Designing a nanobody against a winged helix-turn-helix regulator

The chemical problem at this site is to satisfy an exposed strand, an acidic helix face and scattered hydrophobic side chains all at once. The strand offers backbone hydrogen bonds, the glutamates need polar partners, and the hydrophobic groups need covering. The target is a winged helix-turn-helix transcriptional regulator from Bacteroidota, possibly one domain of it. Nothing here is measured: all structures and binding effects are computational predictions.

The target sequence is: MGGAIESLTERQVEILELIKENNKIAYREVAQRLEINNSAVQAHFDTLKEKDIIERIGDTRGYWKILKR

The starting nanobody, numbered sequentially along its chain, is: QVQLQESGGGLVQAGDSLRLSCAASGRPLSEYAAGWFRQAPGKEREFVAASLWLLIYADSVKGRFTISRNNAKNTVYLQMNSLKPEDTAVYYCVAIDPDNFLRGRHEEYVDYWGQGTQVTVSS

Structure prediction before any mutation:
């Protein structure tokens, strides 16, 4: 529910910091910088979206918006 | 200035639970991200958990530890369940400028430190 404070791992916080540096960052660049595979990156992004921490604005040429409460 | 005082440490058995408290004075803790670091013997201080608009946990404690706070009591808590011998450490309460919240996982961005409370977990 939208009112609960979400919990994240340090790995997921690292992803938020990468989005703050470049809100158009590609999954492959995240994978390379964090030294994890693309499917792990996608799973983290999916989790961040499900928790309403980030939102995709636009399509493939869009950007990631970090949602604060 | 914020002054932080931890309590609730002690000696417990593996598998036990323990709750740490940290009372803040000087300024409202609600103006800060609040968190916990720990330092095991012979090791560097390491991040445990922090709370502001998100809860952040170190991977080693996620699922076992829960950070919470009561702003009316100016207090932050760390509920530690399923304790292991590797959780043995001095636990430090911390306060972090909200602008540095995400970076506050790194000790150089912590603004205020408590004096620490010892947690010892025997097998």
């Amino acid at each position: 529910m939208g009112g609960a404070i979400e919990s994240l791992t340090e790995r997921q916080v690292e992803i938020l910091e990468l989005i703050k540096e470049n809100n158009k960052i590609a999954y492959r660049e995240v994978a390379q910088r964090l030294e994890i595979n693309n499917s792990a990156v996608q799973a983290h992004f999916d989790t961040l979206k499900e928790k309403d921490i980030i939102e995709r604005i636009g399509d493939t040429r869009g950007y990631w918006k970090i949602l604060k409460r | 200035q914020v002054q932080l005082q931890e309590s609730g440490g002690g000696l417990v058995q593996a598998g036990d639970s323990l709750r740490l408290s940290c009372a803040a004075s000087g300024r409202p803790l609600s103006e800060y991200a609040a968190g916990w670091f720990r330092q095991a013997p012979g090791k560097e201080r390491e991040f445990v958990a922090a709370s502001l608009w998100l809860l952040i946990y170190a991977d080693s404690v996620k699922g076992r530890f829960t950070i919470s706070r009561n702003n009316a009591k100016n207090t932050v808590y760390l509920q530690m369940n399923s304790l292991k011998p590797e959780d043995t450490a001095v636990y430090y309460c911390v306060a972090i400028d909200p602008d540095n919240f995400l970076r506050g996982r790194h000790e150089e961005y912590v603004d205020y430190w408590g004096q620490g409370t010892q947690v010892t977990v025997s097998s």

The binder's CDR2 runs alongside target residues I5 to L8, while its CDR3 meets V13 and E17 on the target helix. Every swap is made in the binder, on the best design so far, called the parent sequence.

We begin with L to M at position 52 and R to S at position 105. Next to the parent sequence, this variant is predicted to bind worse. Position 52 only grazes target I5, before and after. In CDR3, R105 packs on target V13 and forms a salt bridge with E17, whereas serine just rests against E10. With two swaps at once, neither can be blamed.

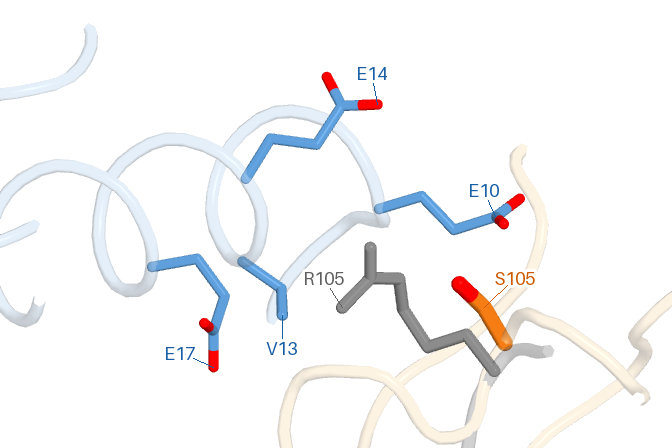
R to S at position 105 near target E10, V13, E14 and E17, with the old side chain gray, the new one orange and target residues blue. The close-ups each come from a single predicted structure, whose polar contacts are dashed; only those that persist from model to model count as bonds in the text.

Now take L to R at position 54 with I to L at position 56. Predicted affinity is far lower than the parent's. In the parent's CDR2, L54 nestles against target E6, L8 and I53, and I56 covers V13. The variant cannot be placed reliably. A charge among hydrophobic groups is plausibly costly, but either swap could be responsible.

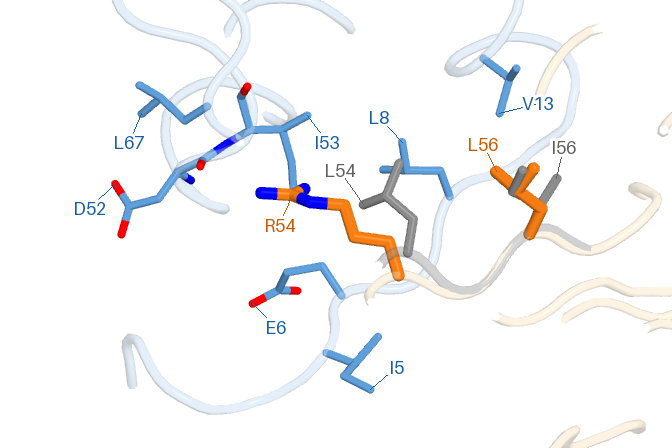
L to R at position 54 and I to L at position 56, laid onto the earlier pose, with target residues including E6, L8, V13 and I53.

For W to Y at position 53, the predicted outcome is a loss. The tryptophan, in CDR2, lies against target I66 and K68. Tyrosine leaves both and merely brushes I5, and binder L102 loses target E17. A single ring seems too small to span this patch.

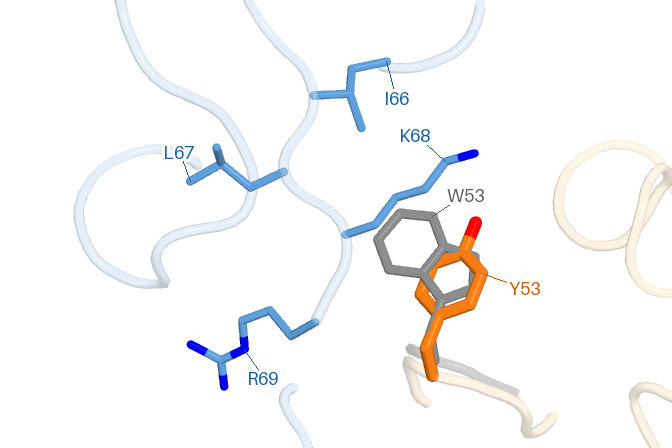
W to Y at position 53, beside target I66, L67, K68 and R69.

Swapping Y to D at position 57 gives a large loss of predicted affinity. Y57, in CDR2, packs on target S7 and makes a backbone hydrogen bond with L8. With aspartate, no dependable pose emerges. Losing the ring may destabilize the strand pairing.

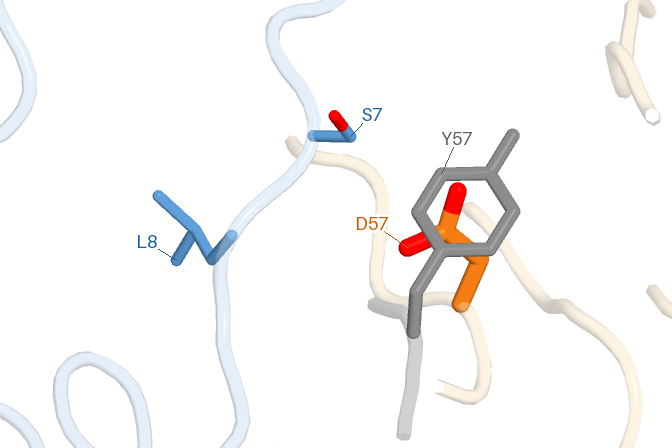
Y to D at position 57, beside target S7 and L8.

With W to F at position 53, modelled affinity declines from the parent's. Like tyrosine, phenylalanine gives up target I66 and K68 and only skims I5. Since it has no hydroxyl, the likely shared problem is the missing breadth of the indole.

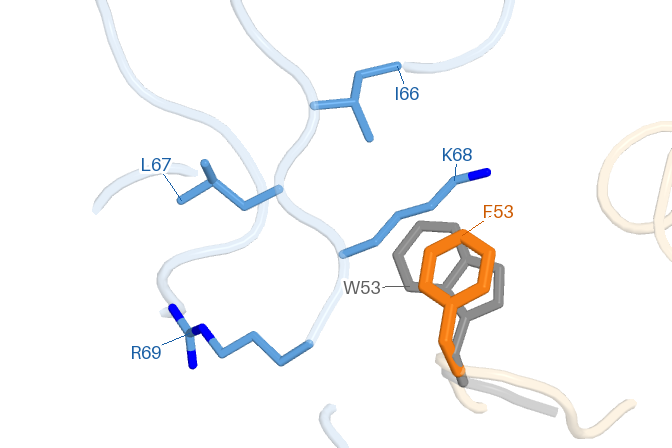
W to F at position 53, beside target I66, L67, K68 and R69.

The variant with R to W at position 103 is predicted to bind about as well as the parent. This CDR3 arginine hardly reaches target E17, while tryptophan packs on E17 and K20. Binder D59 and R105 also gain polar contacts with target E10. However, binder Y57 loses its packing on S7, and L102 loses V13 and E17, so the changes may cancel.

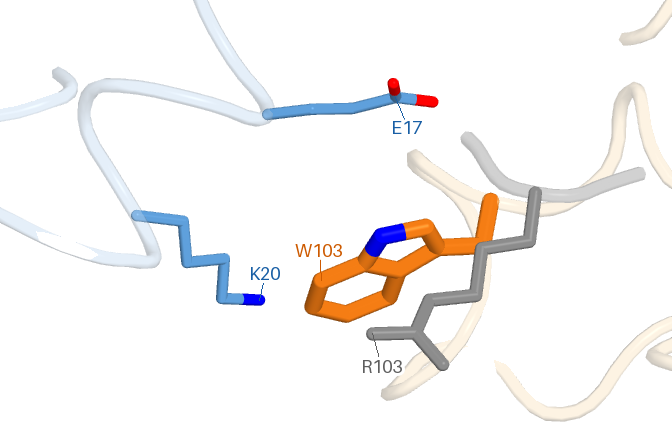
R to W at position 103, beside target E17 and K20.

For R to V at position 105, computed affinity is lower. Valine touches target E10 in place of V13 and the E17 salt bridge. Binder L102 also leaves E17, though D59 gains a hydrogen bond to target T9. A branched, nonpolar side chain may suit this acidic surface poorly.

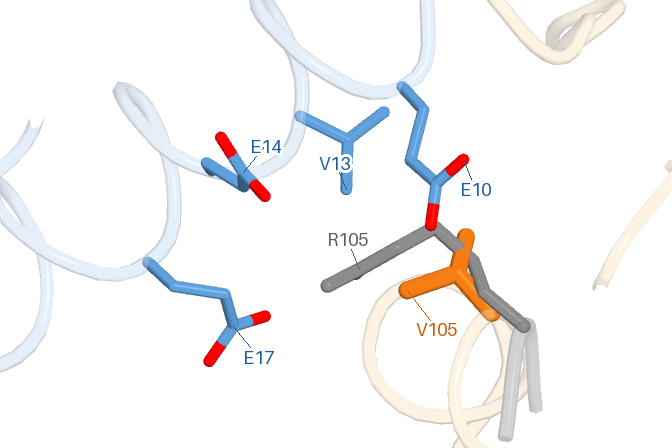
R to V at position 105, near target E10, V13, E14 and E17.

The predicted outcome of L to D at position 52 is an improvement, and D52 enters the parent sequence. Both side chains, in CDR2, make only glancing contact with target I5. The contacts do not explain the gain.

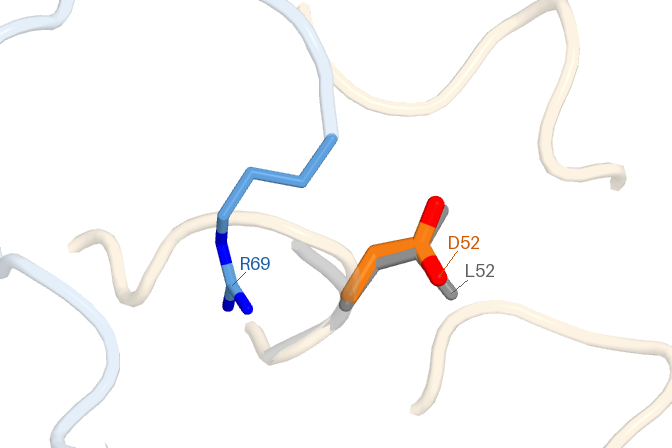
L to D at position 52, shown with target R69.

Swapping L to H at position 55 leaves predicted affinity about level, so leucine stays. Both residues pack on target I5 and S7 and make backbone hydrogen bonds with E6 and L8. Much of this CDR2 position's work is done by its main chain, which probably explains the tolerance.

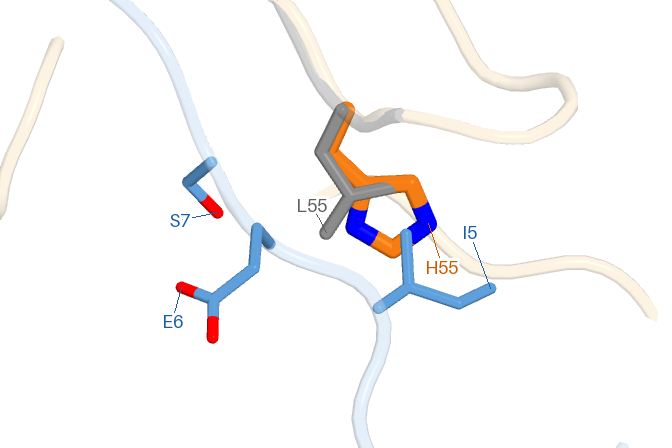
L to H at position 55, beside target I5, E6 and S7.

With Y replacing L at position 54, modelled affinity declines steeply. Tyrosine still contacts target E6, L8 and I53, but binder Y57 loses its backbone bond to L8, and framework residues F47 and K62 lose their packing on E10 and T9. New bonds from binder D99 to target K20 and from R105 to E10 do not compensate. The bulky ring appears to lever the strands apart.

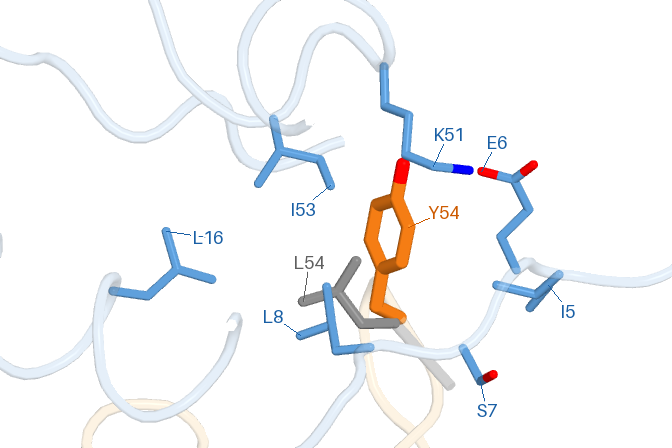
L to Y at position 54, among target residues including E6, L8, L16 and I53.

The variant with L to M at position 54 is predicted to bind far worse than the parent. Leucine's fit against target E6, L8 and I53 gives way to no trustworthy pose at all. Methionine is hydrophobic and similar in size, so the pocket seems to need leucine's branched shape.

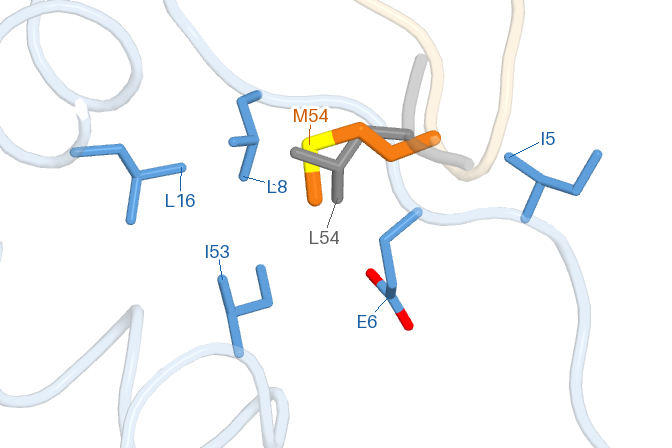
L to M at position 54, among target I5, E6, L8, L16 and I53.

For R to S at position 105, now alone, computed affinity is similar, and the parent is kept. Arginine here packs on target E10 and V13 and pairs with E17; serine keeps only E10. Binder R103 takes up a salt bridge with E17, and K62 packs on target S7. A neighbor can apparently cover for R105, at least in this parent.

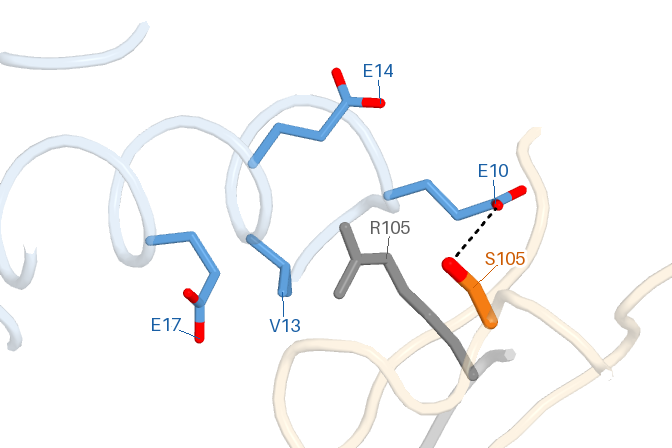
R to S at position 105, near target E10, V13, E14 and E17.

For Y to R at position 57 with R to A at position 105, the predicted outcome is a large loss. The parent's contacts with target S7 and L8 and with the helix cannot be followed, because the variant has no reliable placement. Earlier variants cast suspicion on position 57, but this one cannot separate the swaps.

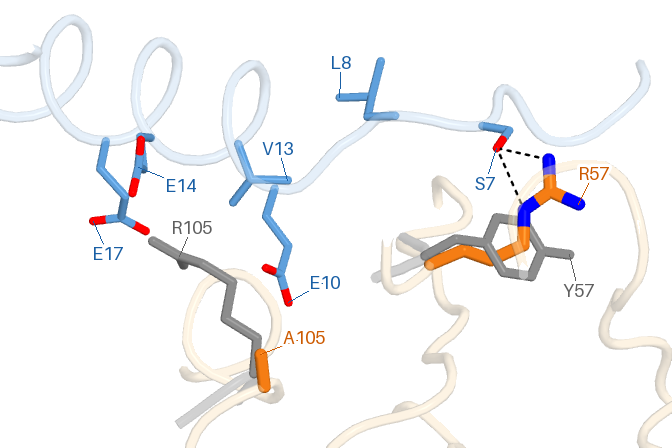
Y to R at position 57 and R to A at position 105, with target S7, L8, E10, V13, E14 and E17.

Swapping Y to W at position 57 gives a loss of predicted affinity. The backbone bond to target L8 survives, but packing on S7 becomes a hydrogen bond. An aromatic ring seems enough to hold the pose, with tyrosine the closer fit.

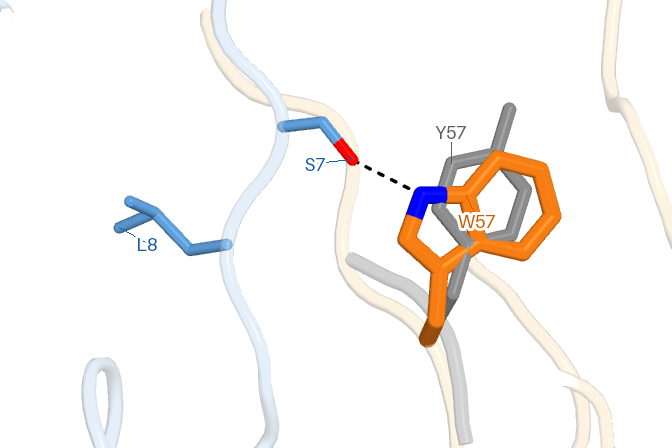
Y to W at position 57, beside target S7 and L8.

With R to H at position 105, modelled affinity improves on the parent's, and H105 is carried forward. Histidine keeps target E10 but gives up V13 and the E17 salt bridge. Meanwhile binder R103 packs on E17, and K62 on target S7. A compact polar ring may sit more comfortably here; the salt bridge is evidently dispensable.

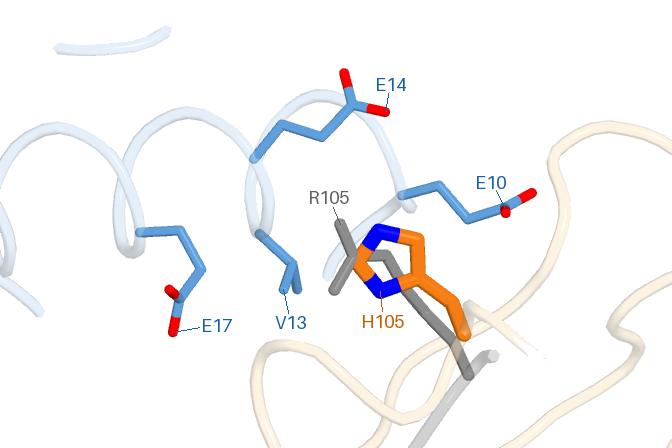
R to H at position 105, near target E10, V13, E14 and E17.

The variant with L to A at position 55 and I to L at position 56 is predicted to bind far worse. In the parent, L55 lies along the target strand and I56 covers E10 and V13. The variant yields no credible pose, and the two effects cannot be separated.

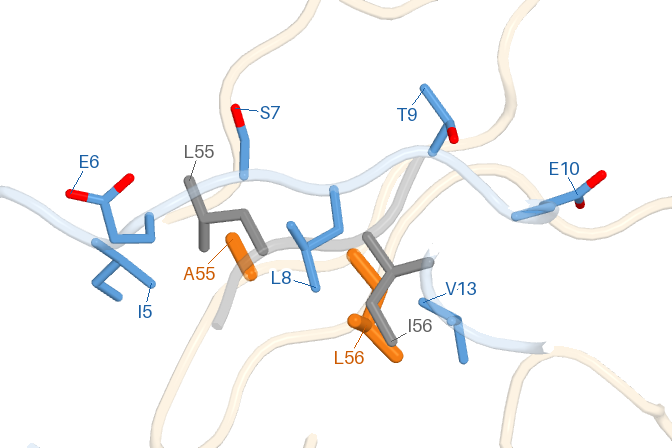
L to A at position 55 and I to L at position 56, along target I5 to E10 and V13.

For I to L at position 56 alone, computed affinity is far lower. Leucine keeps target V13 but shifts from E10 to T9, and binder K62 loses target S7. Isoleucine branches next to the backbone and favors a strand conformation, which may matter between two residues that pair with the target's main chain. This swap could account for much of the loss in both double variants containing it.

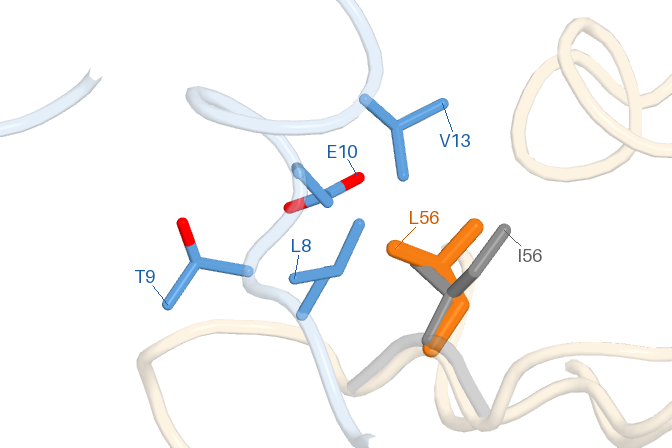
I to L at position 56, beside target L8, T9, E10 and V13.

The predicted outcome of A to G at position 58 with R to S at position 103 is an improvement, and both are carried forward. Position 58, in CDR2, only grazes target E10 either way. Serine replaces arginine's packing on E17 with a hydrogen bond, and binder H105 now bonds to E17 too, while K62 loses target S7. The smaller residue may let CDR3 close around the glutamate, though this pair alone cannot assign credit.

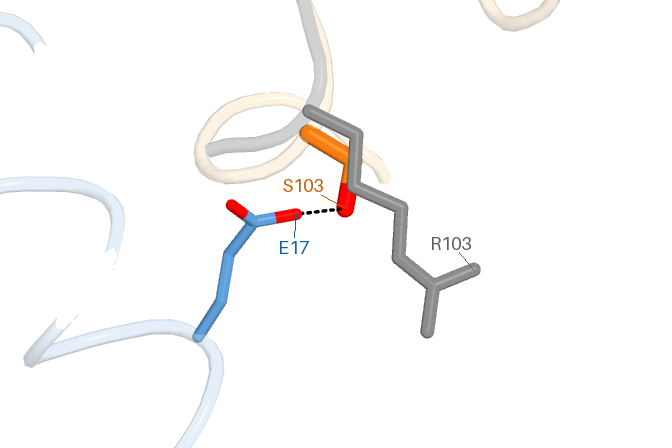
R to S at position 103, beside target E17.

Swapping G back to A at position 58 leaves predicted affinity about level, so glycine stays. Contact with target E10 remains marginal, and binder K62 regains S7. This points to S103 as the main source of the preceding gain.

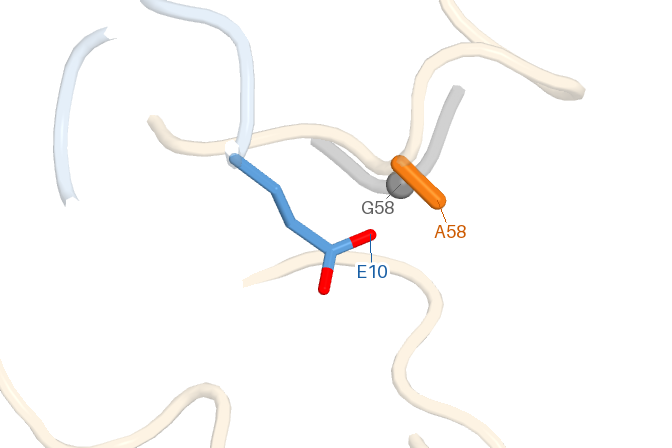
G to A at position 58, beside target E10.

The best design overall carries D52, G58, S103 and H105. It is predicted to bind far better than the start, with a moderately confident interface.

Its sequence is: QVQLQESGGGLVQAGDSLRLSCAASGRPLSEYAAGWFRQAPGKEREFVAASDWLLIYGDSVKGRFTISRNNAKNTVYLQMNSLKPEDTAVYYCVAIDPDNFLSGHHEEYVDYWGQGTQVTVSS

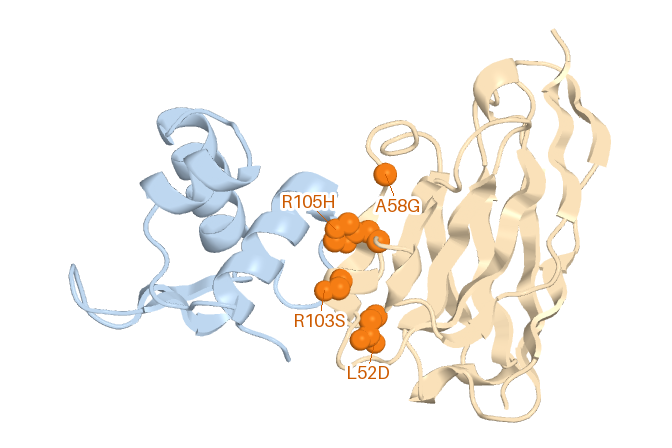
The whole final complex, target pale blue and binder pale orange, with side chains that differ from the start as orange spheres.

The predictions favor a binder whose CDR2 pairs with the target strand, through backbone bonds from positions 55 and 57 to target E6 and L8. Around that pairing, shape matters: a broad W53 over target I66 to K68, L54 against target L8 and I53, a beta-branched I56 on target V13, and Y57 on target S7. Position 55 accepts leucine or histidine, position 58 accepts glycine or alanine, and aspartate is favored at 52 for reasons the contacts leave open.

On the helix, the predictions favor binder L102 covering target V13 and L16, with compact polar residues, S103, H105 and H106, hydrogen bonding to target E17. Arginine is not required just because the surface is acidic. The swaps to avoid are smaller rings at 53, charged residues or tryptophan at 57, valine at 105, and even conservative-looking replacements at 54 and 56.